The target is a ribbon-helix-helix protein CopG domain-containing protein from Anaerolineae, possibly just one domain of it.

Target sequence: MSPKKLISTRVSKKTDEQLSELADAQGETKAHIIARAIDREYEKYKLEQEKLAQAEALRLELEQRVRDSELQLQTLNELEKAAEKFSEIAQKLGQYPDPKIIETLQAEMAEALKALERVKEERDQVDKQS

Starting minibinder sequence: MSEEEKESEEERERKRRERWKELLQDVIDATKDVKKLAKKLKKLTEDSELSEILKQIIKLSDKIIETAKFLKKLA

The predicted pose of the binder on its target:
Amino acid sequence: MSPKKLISTRVSKKTDEQLSELADAQGETKAHIIARAIDREYEKYKLEQEKLAQAEALRLELEQRVRDSELQLQTLNELEKAAEKFSEIAQKLGQYPDPKIIETLQAEMAEALKALERVKEERDQVDKQS
Amino acid sequence: MSEEEKESEEERERKRRERWKELLQDVIDATKDVKKLAKKLKKLTEDSELSEILKQIIKLSDKIIETAKFLKKLA
């Protein structure tokens, strides 16, 4: 233990009477009462600092989760836009009256659009559950 | 909640994630078939308007494939 240090200060009459009363009731010196009170205030201060640090850590974690969700949503929107353009182009392809190879390409585009629609339906089911 | 209910919920979530990845892979596979055929037809045609449409199909196919792969990676 480090040597004790002298601290001198003025206190109100009320404060001195309260300190005397506590010292008498607890069988301790005024110095011990003061030291214990400071220890309690310091522990309160440290606890509040810990609570603030925990709150900041949680805030940062939540912000990261929001950013990740925004990226996923943005990417799904891009896929949907691409699928819409794909469908539009498939309709334009139907203007060519020619033969098996165009029909085969249209059929393959229809299969890809069906797969894209299943992805959209899966997305919509998740949104309804939220 | 009970431990049994938590484990059942985790299993359902795992199955949803696997189905999600499967659906995205189906998109990739089907779109690769479209791209392959569009490239073949583009080499065969002399029609410049059709050739431009096929070029757009190939470009969009690449976009769809890349985007679906990225979504699969995020899952």

Every structure and binding effect described here comes from computation, and none has been measured.

Does the M1S mutation enhance binding to the target? No, it is predicted to reduce binding sharply. The binder's Met1 sits in a loop at the start of the chain, and neither it nor serine stays in touch with the target. Far away, the binder's Thr67 loses its packing against the target's Thr75, but the contacts don't explain so large a drop.

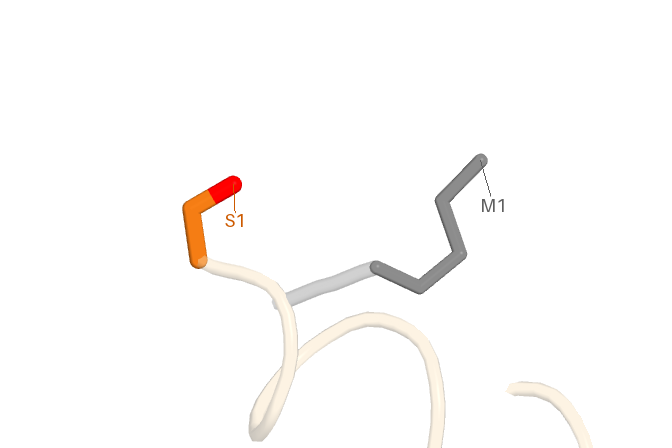
M1S with the old binder laid onto the new pose and no target residue near enough to draw; close-ups show the old side chain in gray, the new one in orange and target residues in blue. These views use one predicted model apiece and draw its polar contacts as dashes; the discussion ignores those that don't recur across predictions.

Could Q56E give the binder a tighter hold? No, the predicted hold stays similar. Gln56, in the binder's second helix, only grazes the target's Ile89, while glutamate rests against it more fully. The side chains are nearly the same shape, and the new charge finds no partner, which may be why little changes. The starting sequence stays in place.

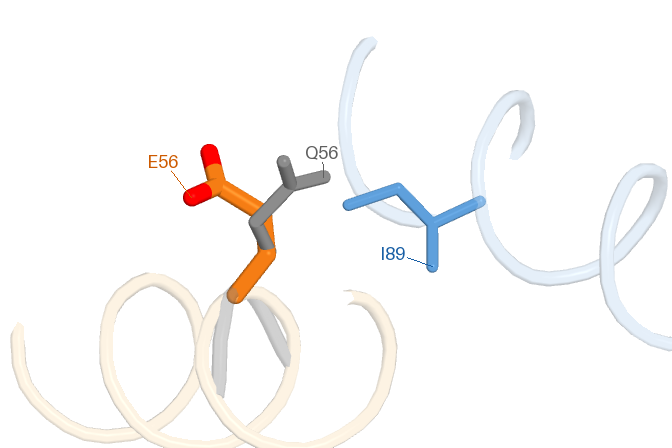
Q56E with the target's Ile89.

Is binding diminished in the R19Q variant? Yes, the prediction is that it is greatly diminished. Arg19, in the binder's first helix, forms a salt bridge with the target's Glu122. Glutamine is shorter and neutral, so it cannot supply that charge pairing. The variant has no reliable modelled pose, leaving the missing bridge as a likely but unconfirmed cause.

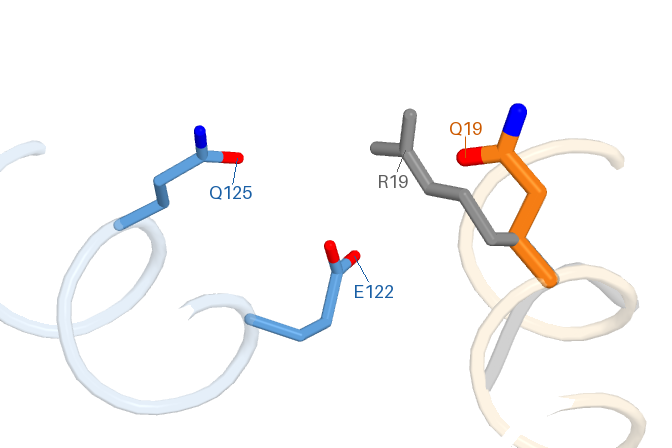
R19Q laid onto the earlier design's pose, with the target's Glu122 and Gln125.

Would I64Y be worth keeping for binding purposes? No, predicted binding declines steeply with it. Ile64, in the binder's second helix, fits among the target's Leu79, Ala82, Phe86 and Leu116. Tyrosine keeps those neighbors and reaches Ala83 too, and the binder's Thr31 picks up the target's Phe86. However, the binder's Trp20, Val27 and Thr67 lose contact with the target's Leu76, Leu116 and Thr75, respectively. A large ring with a polar tip probably fits this greasy pocket poorly and disturbs the packing around it.

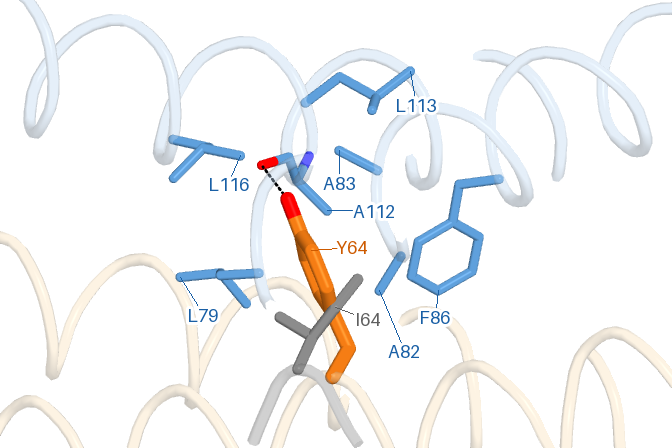
I64Y among the target's Leu79, Ala82, Ala83, Phe86 and Leu116.

Does L60A strengthen binding? No, it is expected to weaken binding considerably. Leu60, a turn earlier on the binder's second helix, lies against the target's Lys85, Phe86 and Ile89. Alanine's lone methyl group would presumably leave much of that surface uncovered, although the variant cannot be placed on the target with confidence.

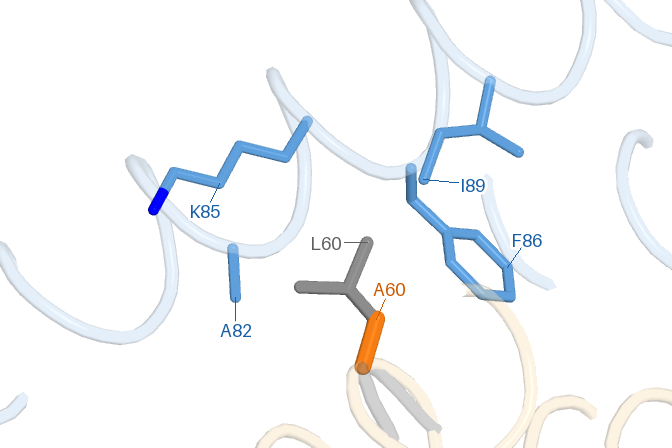
L60A laid onto the earlier design's pose, with the target's Ala82, Lys85, Phe86 and Ile89.

Could E49Y tighten the binder's grip? No, the computed grip is much looser. Glu49, near the start of the binder's second helix, makes only glancing contact with Tyr96 in a target loop. Tyrosine replaces a flexible, charged side chain with a bulky ring, and no trustworthy pose emerges. The faint original contact doesn't account for the size of the loss.

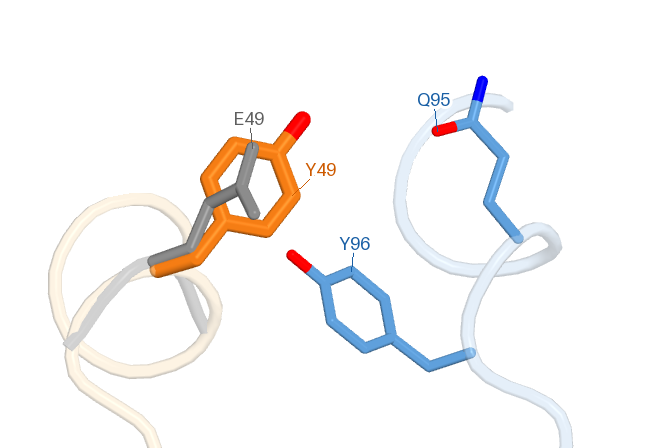
E49Y laid onto the earlier design's pose, with the target's Gln95 and Tyr96.

Does binding suffer in the I64V variant? Yes, it is predicted to be weaker. Valine is one carbon smaller than the binder's Ile64, and it merely brushes the target's Leu79, Ala82 and Leu116 while losing Phe86. The binder's Thr31 gains contact with that phenylalanine, but its Val34 gives it up. Where tyrosine seems too big for this pocket, valine seems too small to fill it.

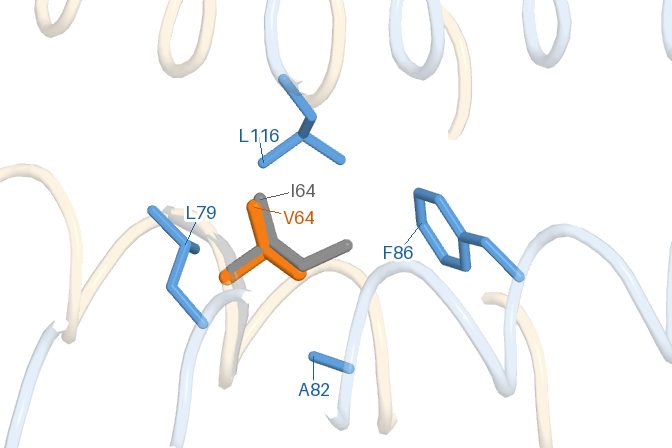
I64V with the target's Leu79, Ala82, Phe86 and Leu116.

If L50M were adopted, would binding benefit? No, modelled binding declines. Leu50, early in the binder's second helix, sits against the target's Tyr96 and Ile102, and methionine extends that reach to Leu93. The binder's Leu41 also gains the target's Leu105, and its Glu49 forms a hydrogen bond to the target's Tyr96. These additions don't explain a decline, though a more flexible side chain may cost more to hold in place.

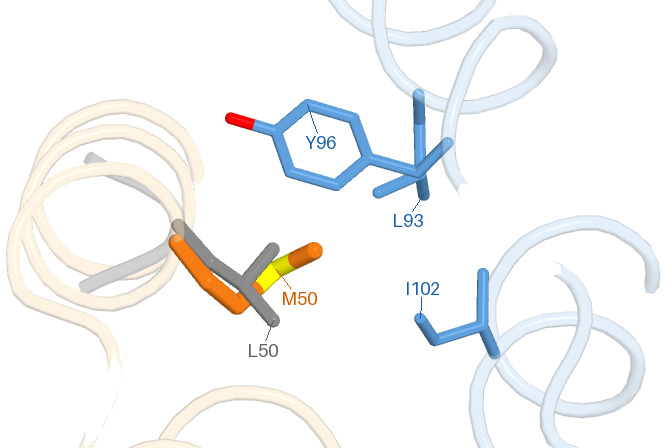
L50M with the target's Leu93, Tyr96 and Ile102.

Does I64F enhance binding? No, it brings a large predicted reduction. Phenylalanine at binder position 64 touches the target's Leu79, Ala82 and Ala83, but loses isoleucine's contacts with Phe86 and Leu116. The binder's Leu23 gains the target's Val119, while its Trp20 again loses the target's Leu76. Since this ring has no hydroxyl, the trouble with both aromatics is probably bulk and shape more than polarity.

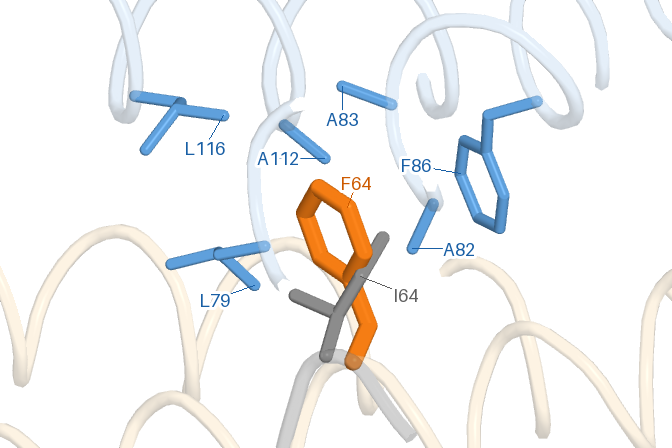
I64F among the target's Leu79, Ala82, Ala83, Phe86 and Leu116.

Could D47P give a firmer hold on the target? No, the hold is predicted to be far looser. Asp47 lies in the loop joining the binder's helices and lightly touches the target's Tyr96. Proline restricts the backbone and has no side-chain group for hydrogen bonding, so it may upset the turn. With no dependable pose for the variant, that remains a guess, and the starting sequence is still the best design so far.

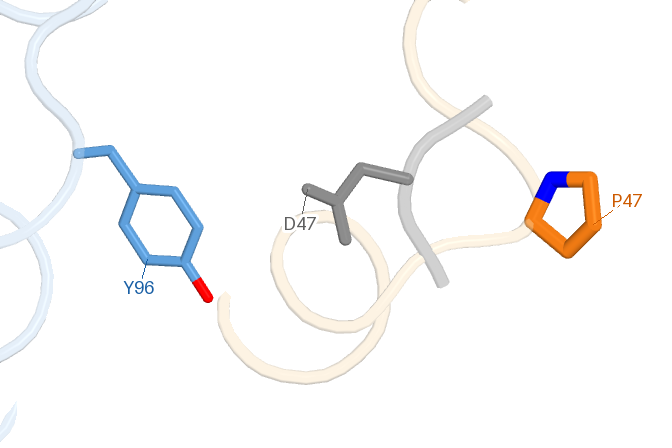
D47P laid onto the earlier design's pose, with the target's Tyr96.

Is binding diminished by T67L? No, it is predicted to be enhanced. Thr67, in the binder's second helix, contacts the target's Thr75 and Leu79. Leucine keeps both and adds Glu78, although the binder's Phe70 slips off the target's Leu71. A larger nonpolar side chain likely covers this patch better, and leucine also suits a helix better than threonine does. T67L is carried forward in the best design so far.

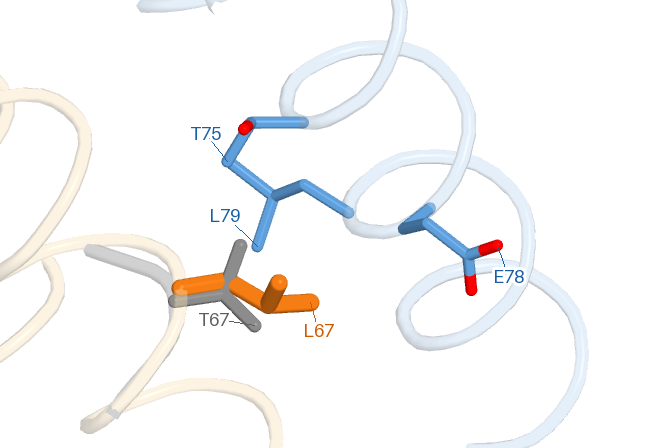
T67L with the target's Thr75, Glu78 and Leu79.

Would F70L be worth adopting for binding? Not especially, as predicted binding barely changes. Phe70, near the end of the binder's second helix, leans on the target's Thr75, and leucine does the same. Elsewhere, the binder's Ile57 loses touch with the target's Leu93. Position 70 apparently can do its job without a ring, but the mutation is not kept.

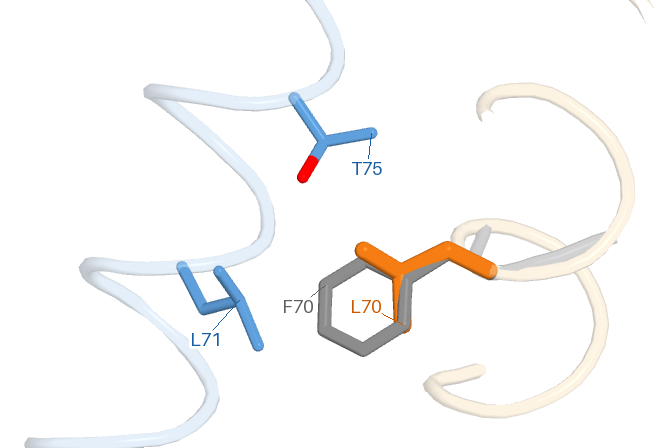
F70L with the target's Leu71 and Thr75.

Does L24Q improve binding? No, computed binding is essentially unaltered. Leu24, in the binder's first helix, rests on the target's Val119, and glutamine preserves the contact. Its carbon stem may be all this spot needs, which would explain why a polar tip is tolerated. Leucine stays.

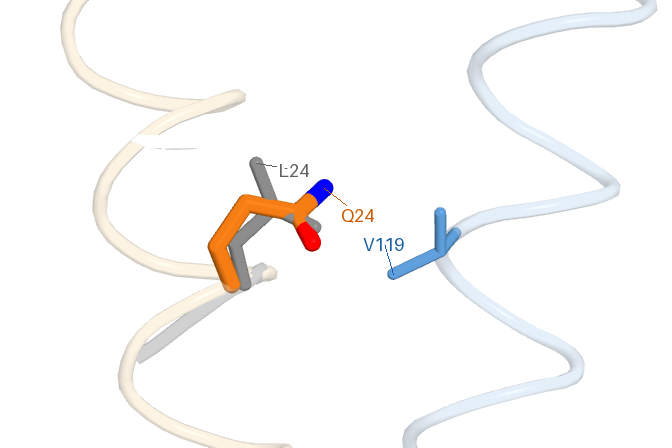
L24Q with the target's Val119.

Could L37R give the binder a tighter hold? Yes, the predicted hold is tighter. Leu37, late in the binder's first helix, contacts the target's Ile101, Thr104 and Leu105. Arginine gives up Ile101, keeps the other two, and both lies against Glu108 and forms a salt bridge with it. Its long stem seems to stand in for leucine while its positive tip answers the target's charge.

The surroundings shift as well. The binder's Asp33 no longer sits close to the like-charged target Glu108, and its Asp47 now packs against the target's Tyr96 and hydrogen bonds to it. The binder's Ile53 trades the target's Tyr96 for Lys92, and its Leu41 loses the target's Ile101. L37R joins T67L in the best design so far.

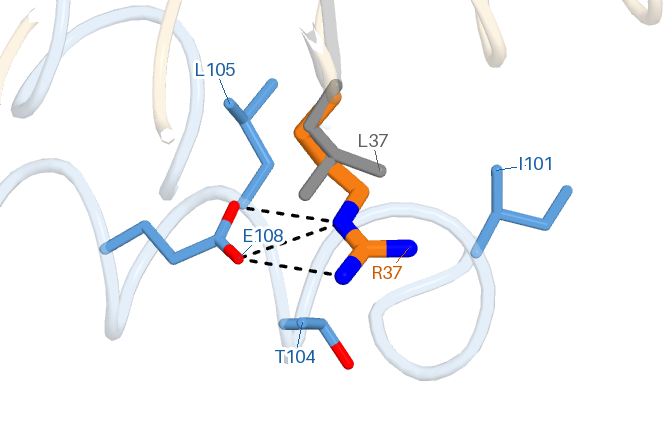
L37R with the target's Ile101, Thr104, Leu105 and Glu108.

Is binding weakened when M1S is made on this updated binder? No, it is predicted to be about the same. Again, neither residue at the binder's tip has a lasting target contact, and the only loss is between the binder's Gln56 and the target's Ile89. The contacts don't reveal why the same mutation fared so differently earlier, so that first result deserves caution. Met1 is retained.

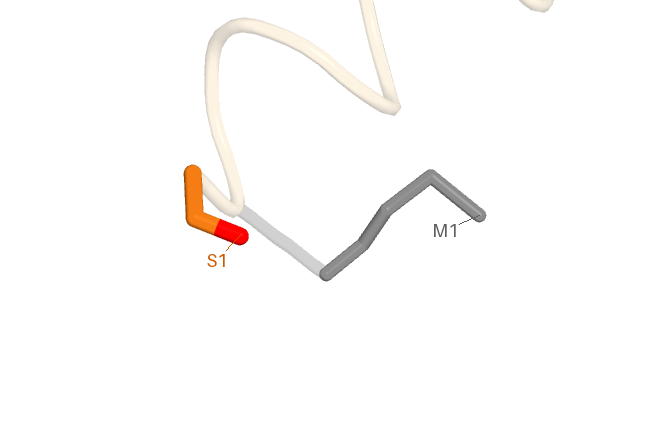
M1S with the old binder laid onto the new pose and no target residue close enough to show.

If V34W were adopted, would it help binding? No, predicted binding falls steeply. Val34, in the binder's first helix, nestles against the target's Phe86, Glu108 and Met109, and tryptophan adds Leu105 and Ala112. But the binder's Asp47 loses its hydrogen bond and packing with the target's Tyr96, and its Asp33 is once more near the target's Glu108. The binder's Leu41 switches from the target's Leu105 to Ile101, and its Ile53 returns to the target's Tyr96. The big ring probably shifts the binder, undoing several changes that arrived with Arg37.

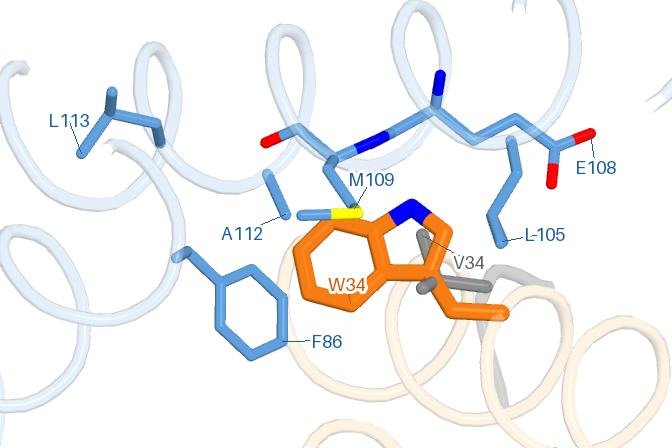
V34W among the target's Phe86, Leu105, Glu108, Met109 and Ala112.

Does R16Q enhance binding? No, modelled binding hardly moves. Arg16, in the binder's first helix, just skims the target's Gln129, as does glutamine. Unlike the binder's Arg19, this arginine has no salt bridge with the target to lose, which likely makes its charge dispensable. The mutation is left out.

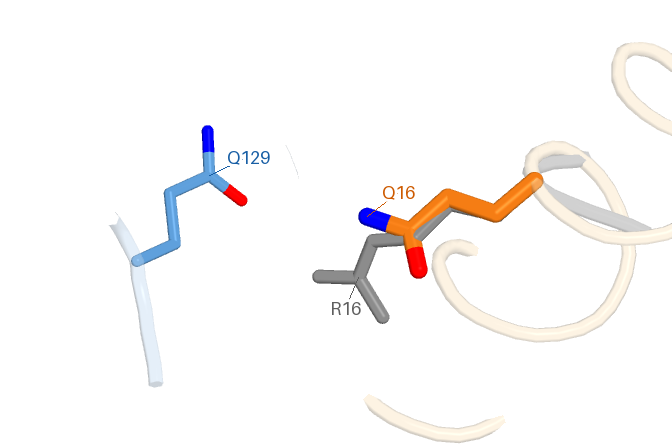
R16Q with the target's Gln129.

Could D26Y make the hold tighter? No, the expected hold stays similar. Asp26, in the binder's first helix, sits at the fringe of the target's Ala115 and Arg118. Tyrosine lies against Ala115 and Glu111 and forms a hydrogen bond with the latter, while the binder's Leu23 gains the target's Val119. Meanwhile, the binder's Leu24 loses that valine, and its Arg19 loses the salt bridge to the target's Glu122. The gains and losses may simply cancel, and Asp26 stays.

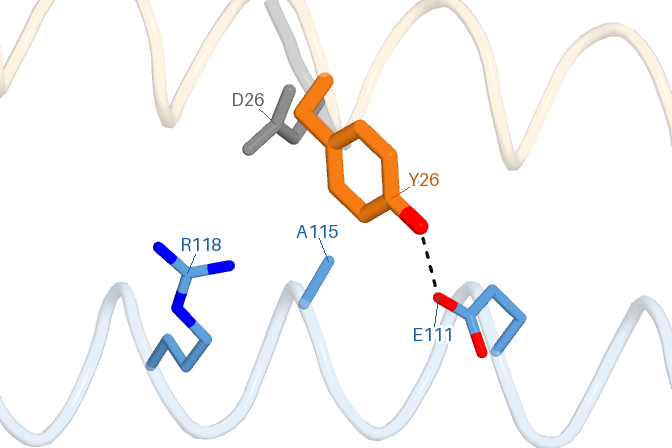
D26Y with the target's Glu111, Ala115 and Arg118.

The best design overall carries T67L and L37R. It has a confidently modelled interface and is predicted to bind far better than the starting binder.

Final sequence: MSEEEKESEEERERKRRERWKELLQDVIDATKDVKKRAKKLKKLTEDSELSEILKQIIKLSDKIIELAKFLKKLA

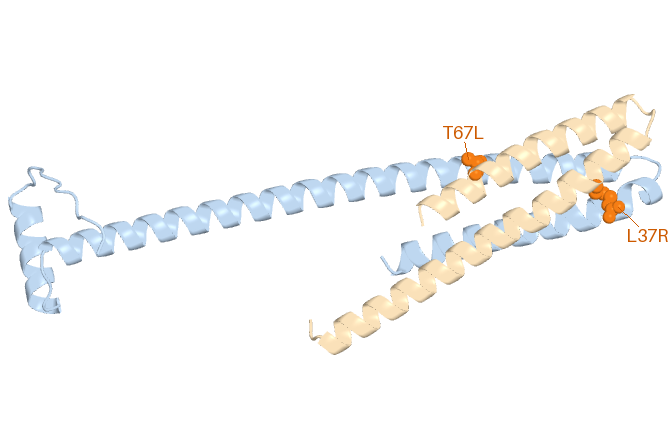
The whole final complex, with the target in pale blue, the binder in pale orange and the side chains that differ from the start as orange spheres.

For this target, the predictions favor well-fitted nonpolar side chains along its helices. On the binder's second helix, that means leucine at 60 against the target's Phe86 and Ile89, isoleucine at 64 in the pocket between Leu79 and Leu116, and leucine at 67 over Thr75 and Leu79. Leucine is also preferred to methionine at binder position 50, and a compact valine to tryptophan at 34. The binder's Trp20, Leu23, Val27 and Ile57 add to the modelled packing, though they were never varied.

The predictions also favor arginine at binder positions 19 and 37, pairing with the target's Glu122 and Glu108, and keeping Asp47 and Glu49 near the target's Tyr96. Binder positions 16, 24, 26, 56 and 70 each tolerate the one substitution tried. The changes to avoid are aromatic rings at 34, 49 or 64, smaller side chains at 60 or 64, a neutral glutamine at 19 and proline at 47. Touching more of the target is not enough, since several designs that do so are predicted to bind less well.